How can a small protein grip a surface where acidic side chains lie among aromatic rings? Covering a carboxylate strips away its water, a cost that a polar partner must repay, while the rings offer nonpolar surface. The immunity protein Imm1 from Allokutzneria poses this problem across its strands and neighboring loops.

Target sequence: MVVELNAYYDFEHGKEPARVTSEEQLAAILEEVRRTRKAALVELLPADNPAAATLDVGFCEDRGVVWYSGPDHESCYSHNPDANATGEAKPVLYYYMTSDTEYPASAEIPAADVITAAREYMRTGGRRPTAIAWYEAD

Starting minibinder, 92 residues: SEAELLRRLLDRFAEAARKIAEIHEANRESKRRLTKEELDGIVFGANGGEELRKEVLADPTVKSVLDRFRRLASSPNFTLEEGEQFVAPYYQ

Modelled complex:
């Protein structure tokens, strides 16, 4: 079930968020953020029930990251299945406006996959996307 | 109710954001990130806070809002303005 989203990536969005009514509009907003910013996050909340789920998507050129938290899965990061880390790589930073948030280095996946995940999140009404792999801490 | 639980948590975030921003201002030269434990101590440290914390941790929906706050507020660049923007989507 497709839901409308509010997208947050500028301070003005606290008063007037960027309303997203279609997957095409979502993809266009995300591509503009990717093209115009450096390591920036967009936070996507269901417009009519913002506490139901949160998806953060971030882009740095041809890479990106995803964080999801919702009732079906808590606090999880995208995962590059080819990551071969010993767990000692430094986190990478993505910026929600001015706040630098940490992502494990293994969270970076192709930017196109981030957009695919965001579209699925909208299409399913805020469920965790299945199009990408996830890190699930035990 | 879950809505009342969320409102109680959001009220705590509004107060906590001011304190957190002051801590980051005081620590601006070190640029140290706050830990989950430090953030929880600020959010839940006042009277009644431990009981609220237990209720929040037992509710997956409200817990995910706490997770979102923990991620954002840990940043040494977190500001009061960002704290205000954080809660805005949840208020009508």
């Amino acid at each position: 079930m497709v839901v409308e989203l509010n997208a947050y990536y500028d301070f003005e969005h606290g008063k007037e968020p960027a309303r997203v009514t279609s997957e095409e509009q979502l993809a266009a907003i995300l591509e503009e953020v990717r093209r115009t910013r450096k390591a920036a996050l967009v936070e996507l909340l269901p417009a009519d029930n913002p506490a139901a789920a949160t998806l953060d998507v971030g882009f740095c050129e041809d890479r990106g990251v995803v964080w999801y938290s919702g009732p079906d899965h808590e606090s999880c990061y995208s995962h590059n299945p080819d990551a071969n880390a010993t767990g000692e790589a430094k986190p990478v930073l993505y910026y929600y406006m001015t706040s630098d948030t940490e992502y494990p280095a293994s969270a970076e996946i192709p930017a196109a996959d981030v957009i695919t995940a965001a579209r699925e999140y909208m299409r399913t009404g805020g469920r965790r996307p299945t199009a990408i792999a996830w890190y699930e801490a035990d | 109710s879950e809505a009342e639980l969320l409102r109680r948590l959001l009220d705590r975030f509004a107060e906590a954001a001011r304190k957190i921003a002051e801590i980051h201002e005081a620590n601006r030269e070190s640029k140290r990130r706050l830990t989950k434990e430090e953030l929880d101590g600020i959010v839940f440290g006042a009277n009644g806070g431990e009981e609220l914390r237990k209720e929040v941790l037992a509710d997956p929906t409200v817990k995910s809002v706490l997770d979102r706050f923990r991620r954002l507020a840990s940043s040494p660049n977190f500001t009061l303005e960002e704290g205000e923007q954080f809660v805005a989507p949840y208020y009508q």

Every structure and outcome here reflects a prediction model's picture of the interface, not a laboratory measurement. Each round alters the parent sequence, the best binder so far, and is compared with it. Changed residues always belong to the binder.

## Round 1

What happens with R33Y in a loop and P89A in helix 5?

Prediction: Computed binding goes down sharply. In the parent sequence, R33 forms salt bridges with target D100 and E102, while P89 rests against target Y8 and L45. Tyrosine lacks the charge and alanine offers less surface. Either could matter, but the variant cannot be placed reliably.

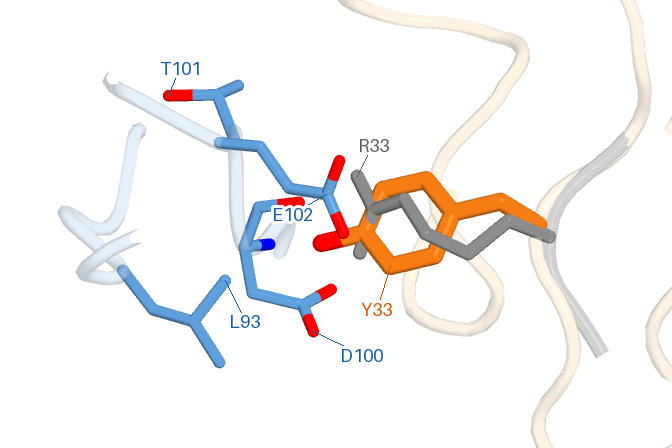
R33Y is overlaid on the parent pose near target D100 and E102, with the old side chain gray, the new one orange and target residues blue. These views use one predicted model apiece and draw its polar contacts as dashes; only those that persist from model to model count as bonds in the text.

## Round 2

How does R33G fare alongside V65S in helix 4?

Prediction: The pair is predicted to diminish binding greatly, and no dependable complex emerges. Glycine cannot reproduce the salt bridges of R33, and polar serine probably suits target A51 less well than valine does.

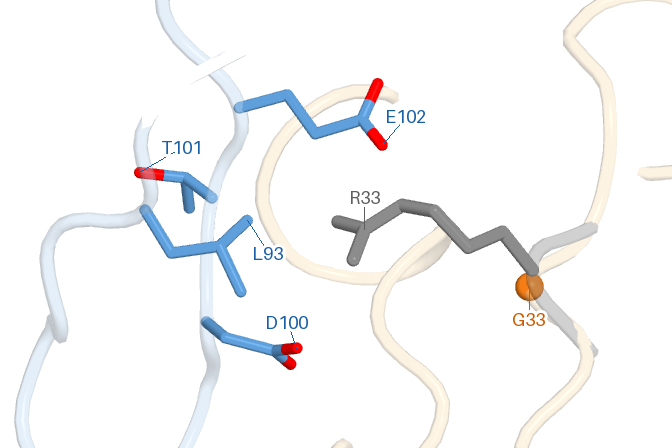
R33G is superimposed on the parent pose beside target D100 and E102.

## Round 3

What follows from R33K with Q85A in helix 5?

Prediction: Computed binding goes far down. K33 still touches target E102 but loses both salt bridges and the hydrogen bond to the D100 backbone, suggesting that charge alone cannot replace arginine's reach and shape. Q85 hydrogen-bonds to the target D10 backbone and lies against F11, G14 and M97, whereas A85 only grazes G14.

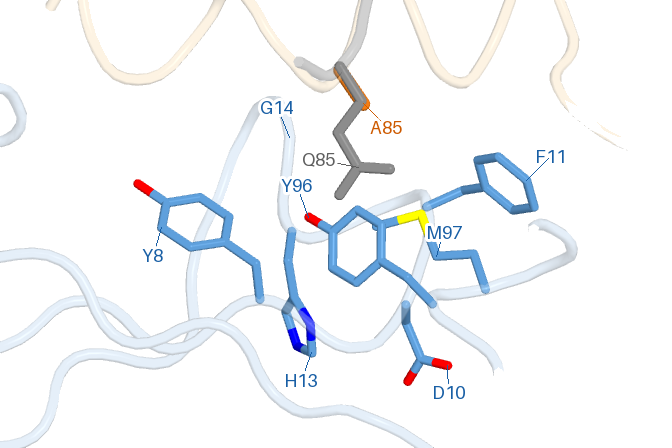
Q85A appears with target D10, F11, G14 and M97.

## Round 4

What is the effect of R71E in helix 4 plus Q85F?

Prediction: These changes are predicted to diminish binding. R71 pairs with target D56, leans on W67 and hydrogen-bonds to Y103; E71 instead contacts target T101 and the E102 backbone. F85 spreads across target Y8, F11 and Y96 but gives up the hydrogen bond to D10. Reversing a charge near an aspartate plausibly outweighs the added packing.

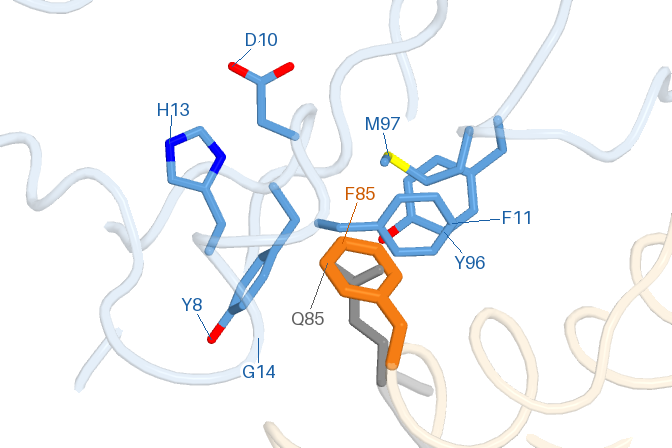
Q85F is shown among target Y8, D10, F11 and Y96.

## Round 5

Suppose R33Y comes with another loop change, N77H. What results?

Prediction: Computed binding goes down steeply, leaving the binder's placement uncertain. N77 normally hydrogen-bonds to target D100 and, through its own backbone, T98. Histidine may fit poorly there, though losing R33 could be explanation enough.

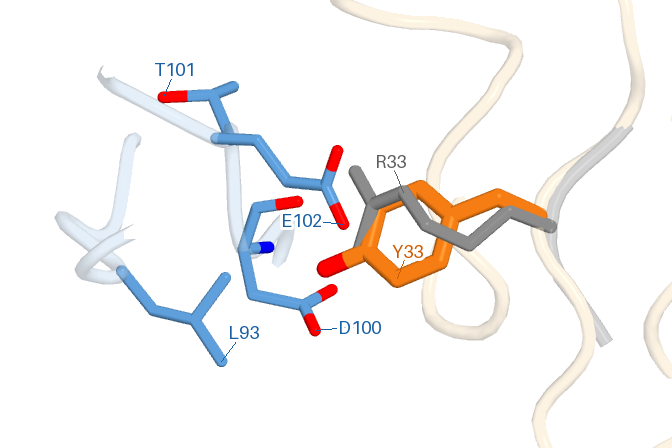
R33Y is laid onto the parent pose next to target L93, D100 and E102.

## Round 6

Where do the loop change S75H and the helix change P89F lead?

Prediction: They are predicted to diminish binding severely. In the parent sequence, S75 hydrogen-bonds to the side chain and backbone of target D100, and P89 meets target Y8 and L45. Bulky aromatic rings may crowd both spots, but there is no trustworthy pose to confirm this.

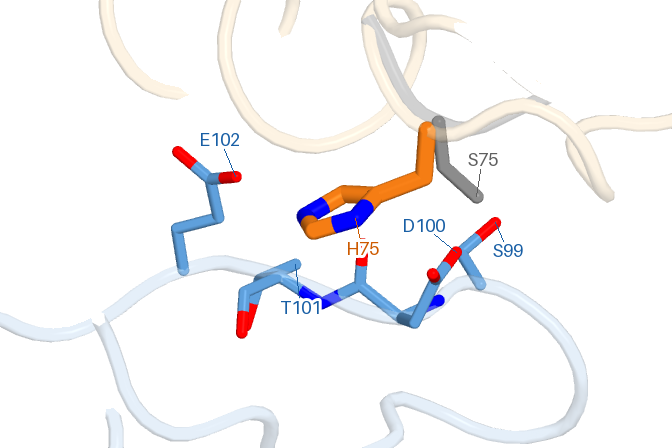
S75H is overlaid on the parent pose by target S99 and D100.

## Round 7

How does the binder respond to N77T and Q85M?

Prediction: Computed binding holds about steady. T77 keeps hydrogen bonds to target T98 and D100, while M85 trades the bond to target D10 for packing against Y8 and H13. The exchanges may balance, and the starting design remains the parent sequence.

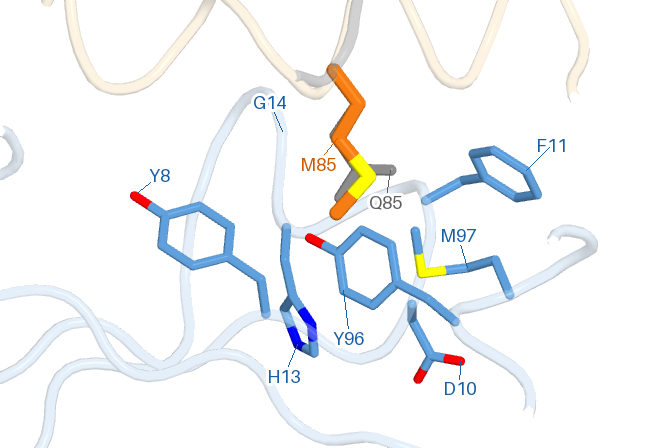
Q85M is drawn with target Y8, F11, H13 and M97.

## Round 8

What comes of T79I in a loop together with Q85E?

Prediction: Computed binding goes up, and both changes are carried forward. Where T79 only brushes target T98, I79 settles against F11, a natural partner for a nonpolar side chain. E85 also touches target F11, and its hydrogen bond goes to the backbone of G14 rather than D10. Either change could supply the gain.

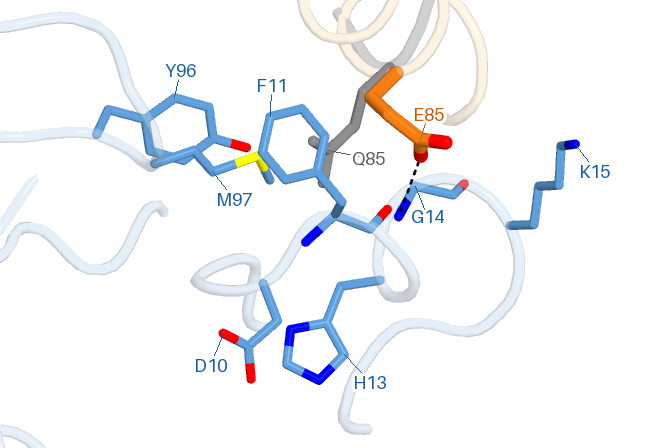
Q85E is seen beside target D10, F11 and G14.

## Round 9

What do K63E and R68A, both in helix 4, do?

Prediction: Together they are predicted to diminish binding drastically. The salt bridges from K63 to target E74 and from R68 to target E43 vanish, and the binder adopts a different pose. E63 has no stable partner, and A68 lies against target G14. The positive charges probably help position this helix.

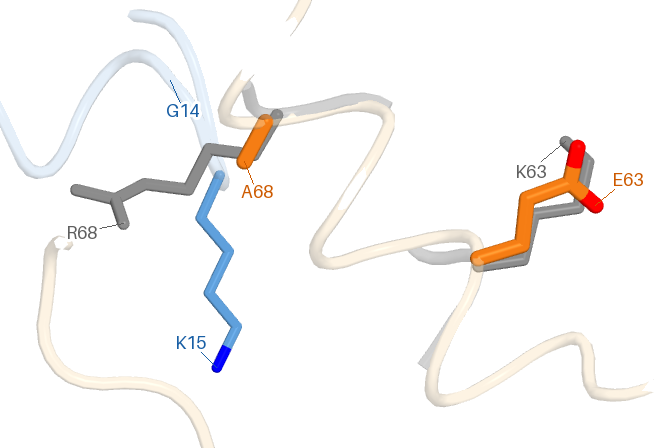
R68A and K63E are shown with target G14 and K15, the old binder laid onto the new pose.

## Round 10

What if R71E accompanies E82D in helix 5?

Prediction: Computed binding goes down heavily, with no credible docking arrangement. E71 cannot form arginine's salt bridge with target D56. E82 hydrogen-bonds to target T98 and S99, which the shorter aspartate may struggle to reach.

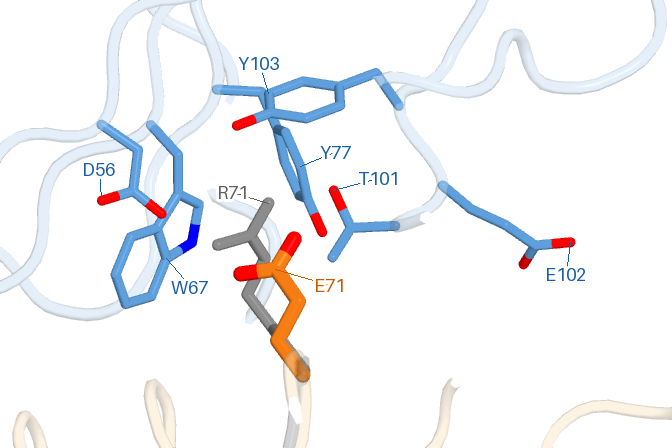
R71E is superimposed on the parent pose near target D56, W67 and Y103.

## Round 11

How does S75Q play out with E81Y in helix 5?

Prediction: This combination is predicted to diminish binding greatly. Position 81 touches target F11 either way, but Q75 leaves target S99 and D100 for T101 and E102. Binder R33 also loses its bonds to target D100, and N77 its backbone bond to target T98. The longer glutamine seems to unsettle a whole polar network.

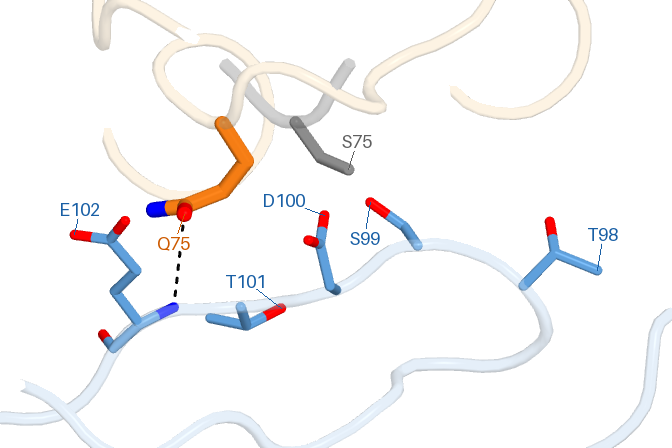
S75Q is pictured along target residues T98 to E102.

## Round 12

What is the result of V65I and P89R?

Prediction: The pair is predicted to boost binding and joins the parent sequence. I65 rests on target A51, as valine does. R89 keeps proline's contact with target Y8 and adds a salt bridge to E43, a hydrogen bond to Y96 and a backbone-to-backbone bond with G14. Binder S64 also gains a hydrogen bond to target S69. Arginine's new bonds are a tempting explanation, but neither change is tested alone.

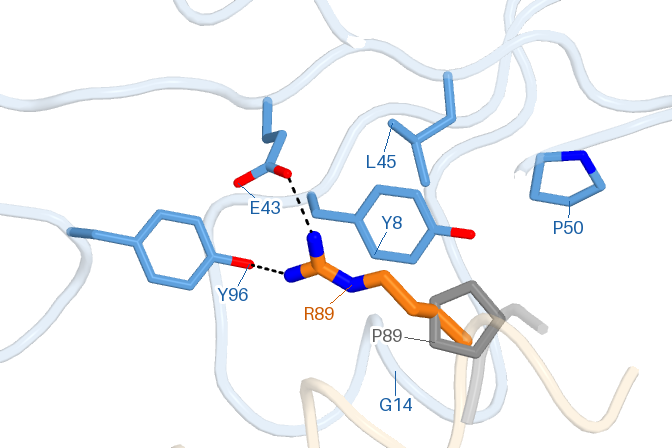
P89R appears among target Y8, G14, E43 and Y96.

## Round 13

What happens when I79T is paired with Q92N at the binder's C-terminus?

Prediction: Computed binding goes down. T79 only skims target F11, where isoleucine packs. Q92 hydrogen-bonds to the backbones of target G14 and K15, but the shorter N92 finds no lasting contact. Either loss could be responsible.

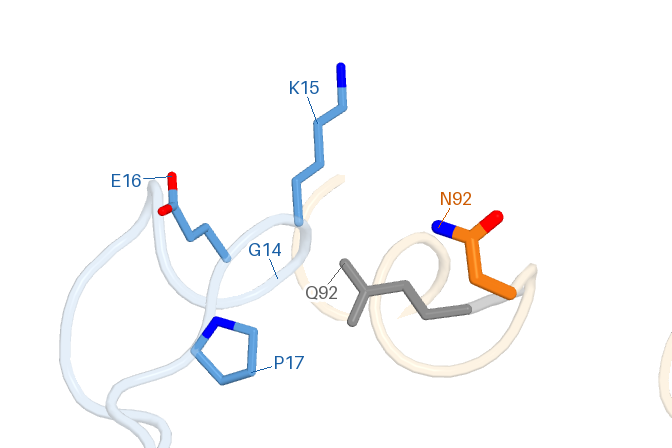
Q92N is shown near target G14 and K15.

## Round 14

How do R68K and E85D compare with the parent sequence?

Prediction: They are predicted to diminish binding, despite preserving both charges. R68 now bridges target E43 and D56, whereas K68 pairs only with E43. D85 gains a salt bridge to target K15 but loses glutamate's contacts with F11, Y96 and M97. Length and shape apparently matter as well as charge.

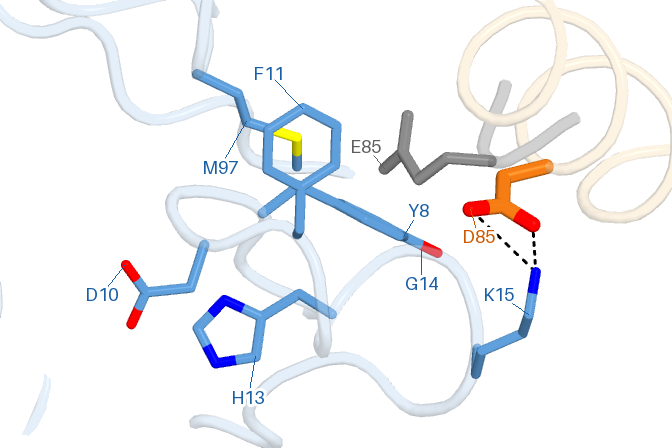
E85D is drawn beside target F11, G14, K15 and M97.

## Round 15

What does R89P bring when combined with Q92N?

Prediction: Computed binding is essentially unchanged, so the parent sequence stays. P89 sits against target Y8 and L45 without arginine's polar bonds, and N92 again lets go of target G14 and K15. The contacts do not readily explain this tolerance. It hints that I79T drives the decline in round 13, and that V65I may contribute in round 12.

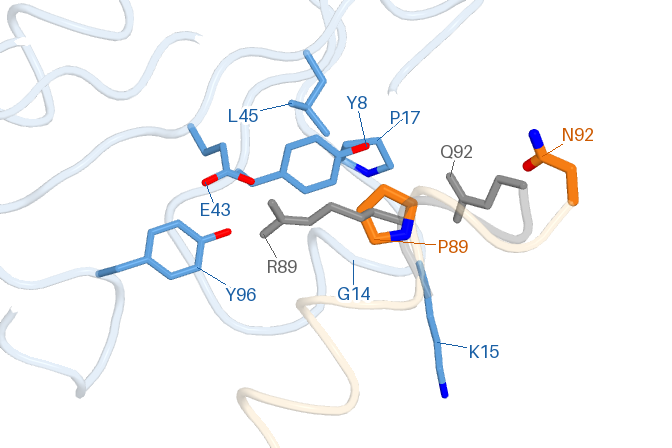
R89P and Q92N appear with target Y8, G14, K15, E43 and L45.

## Round 16

What follows from A26R in helix 1 and K63R?

Prediction: Computed binding goes up, and both changes are kept. Position 26 has no persistent target contact before or after, and R63 retains lysine's salt bridge to target E74. Binder D67 gains a hydrogen bond to the target's S75. Extra positive charge may suit this acidic target, but the contacts leave the cause unclear.

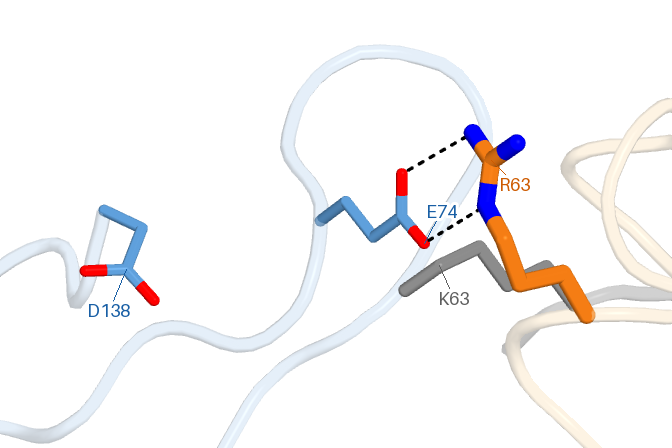
K63R is shown with target E74 and D138.

## What this target wants

The best design carries A26R, K63R, V65I, T79I, Q85E and P89R. Together they are predicted to boost binding greatly over the start, with a confidently modelled interface.

Final sequence: SEAELLRRLLDRFAEAARKIAEIHERNRESKRRLTKEELDGIVFGANGGEELRKEVLADPTVRSILDRFRRLASSPNFILEEGEEFVARYYQ

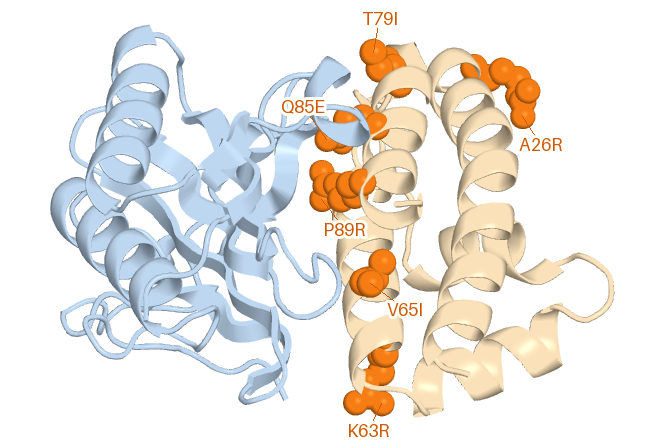
The whole final complex shows the target in pale blue and the binder in pale orange, with side chains that differ from the start as orange spheres.

The predictions favor arginines facing the target's carboxylates: binder R33 at D100 and E102, R63 at E74, R68 at E43 and D56, and R71 at D56. R68 and R71 also lie against target W67, serving both the charged and the aromatic sides of the site. Along target T98 to D100, the favored binder residues are hydrogen-bonding ones: a small serine at 75, asparagine or perhaps threonine at 77, and glutamate at 82.

The best-ranked designs also place isoleucines at 65 and 79 against target A51 and F11, with a glutamate at 85 long enough to reach target Y96. Binder position 89 appears to accept arginine or proline. Because the changes come in pairs, individual preferences remain inferences. On that basis, the predictions argue against replacing R33 or R68, reversing the positive charges of helix 4, enlarging S75, or shortening the glutamates at 82 and 85.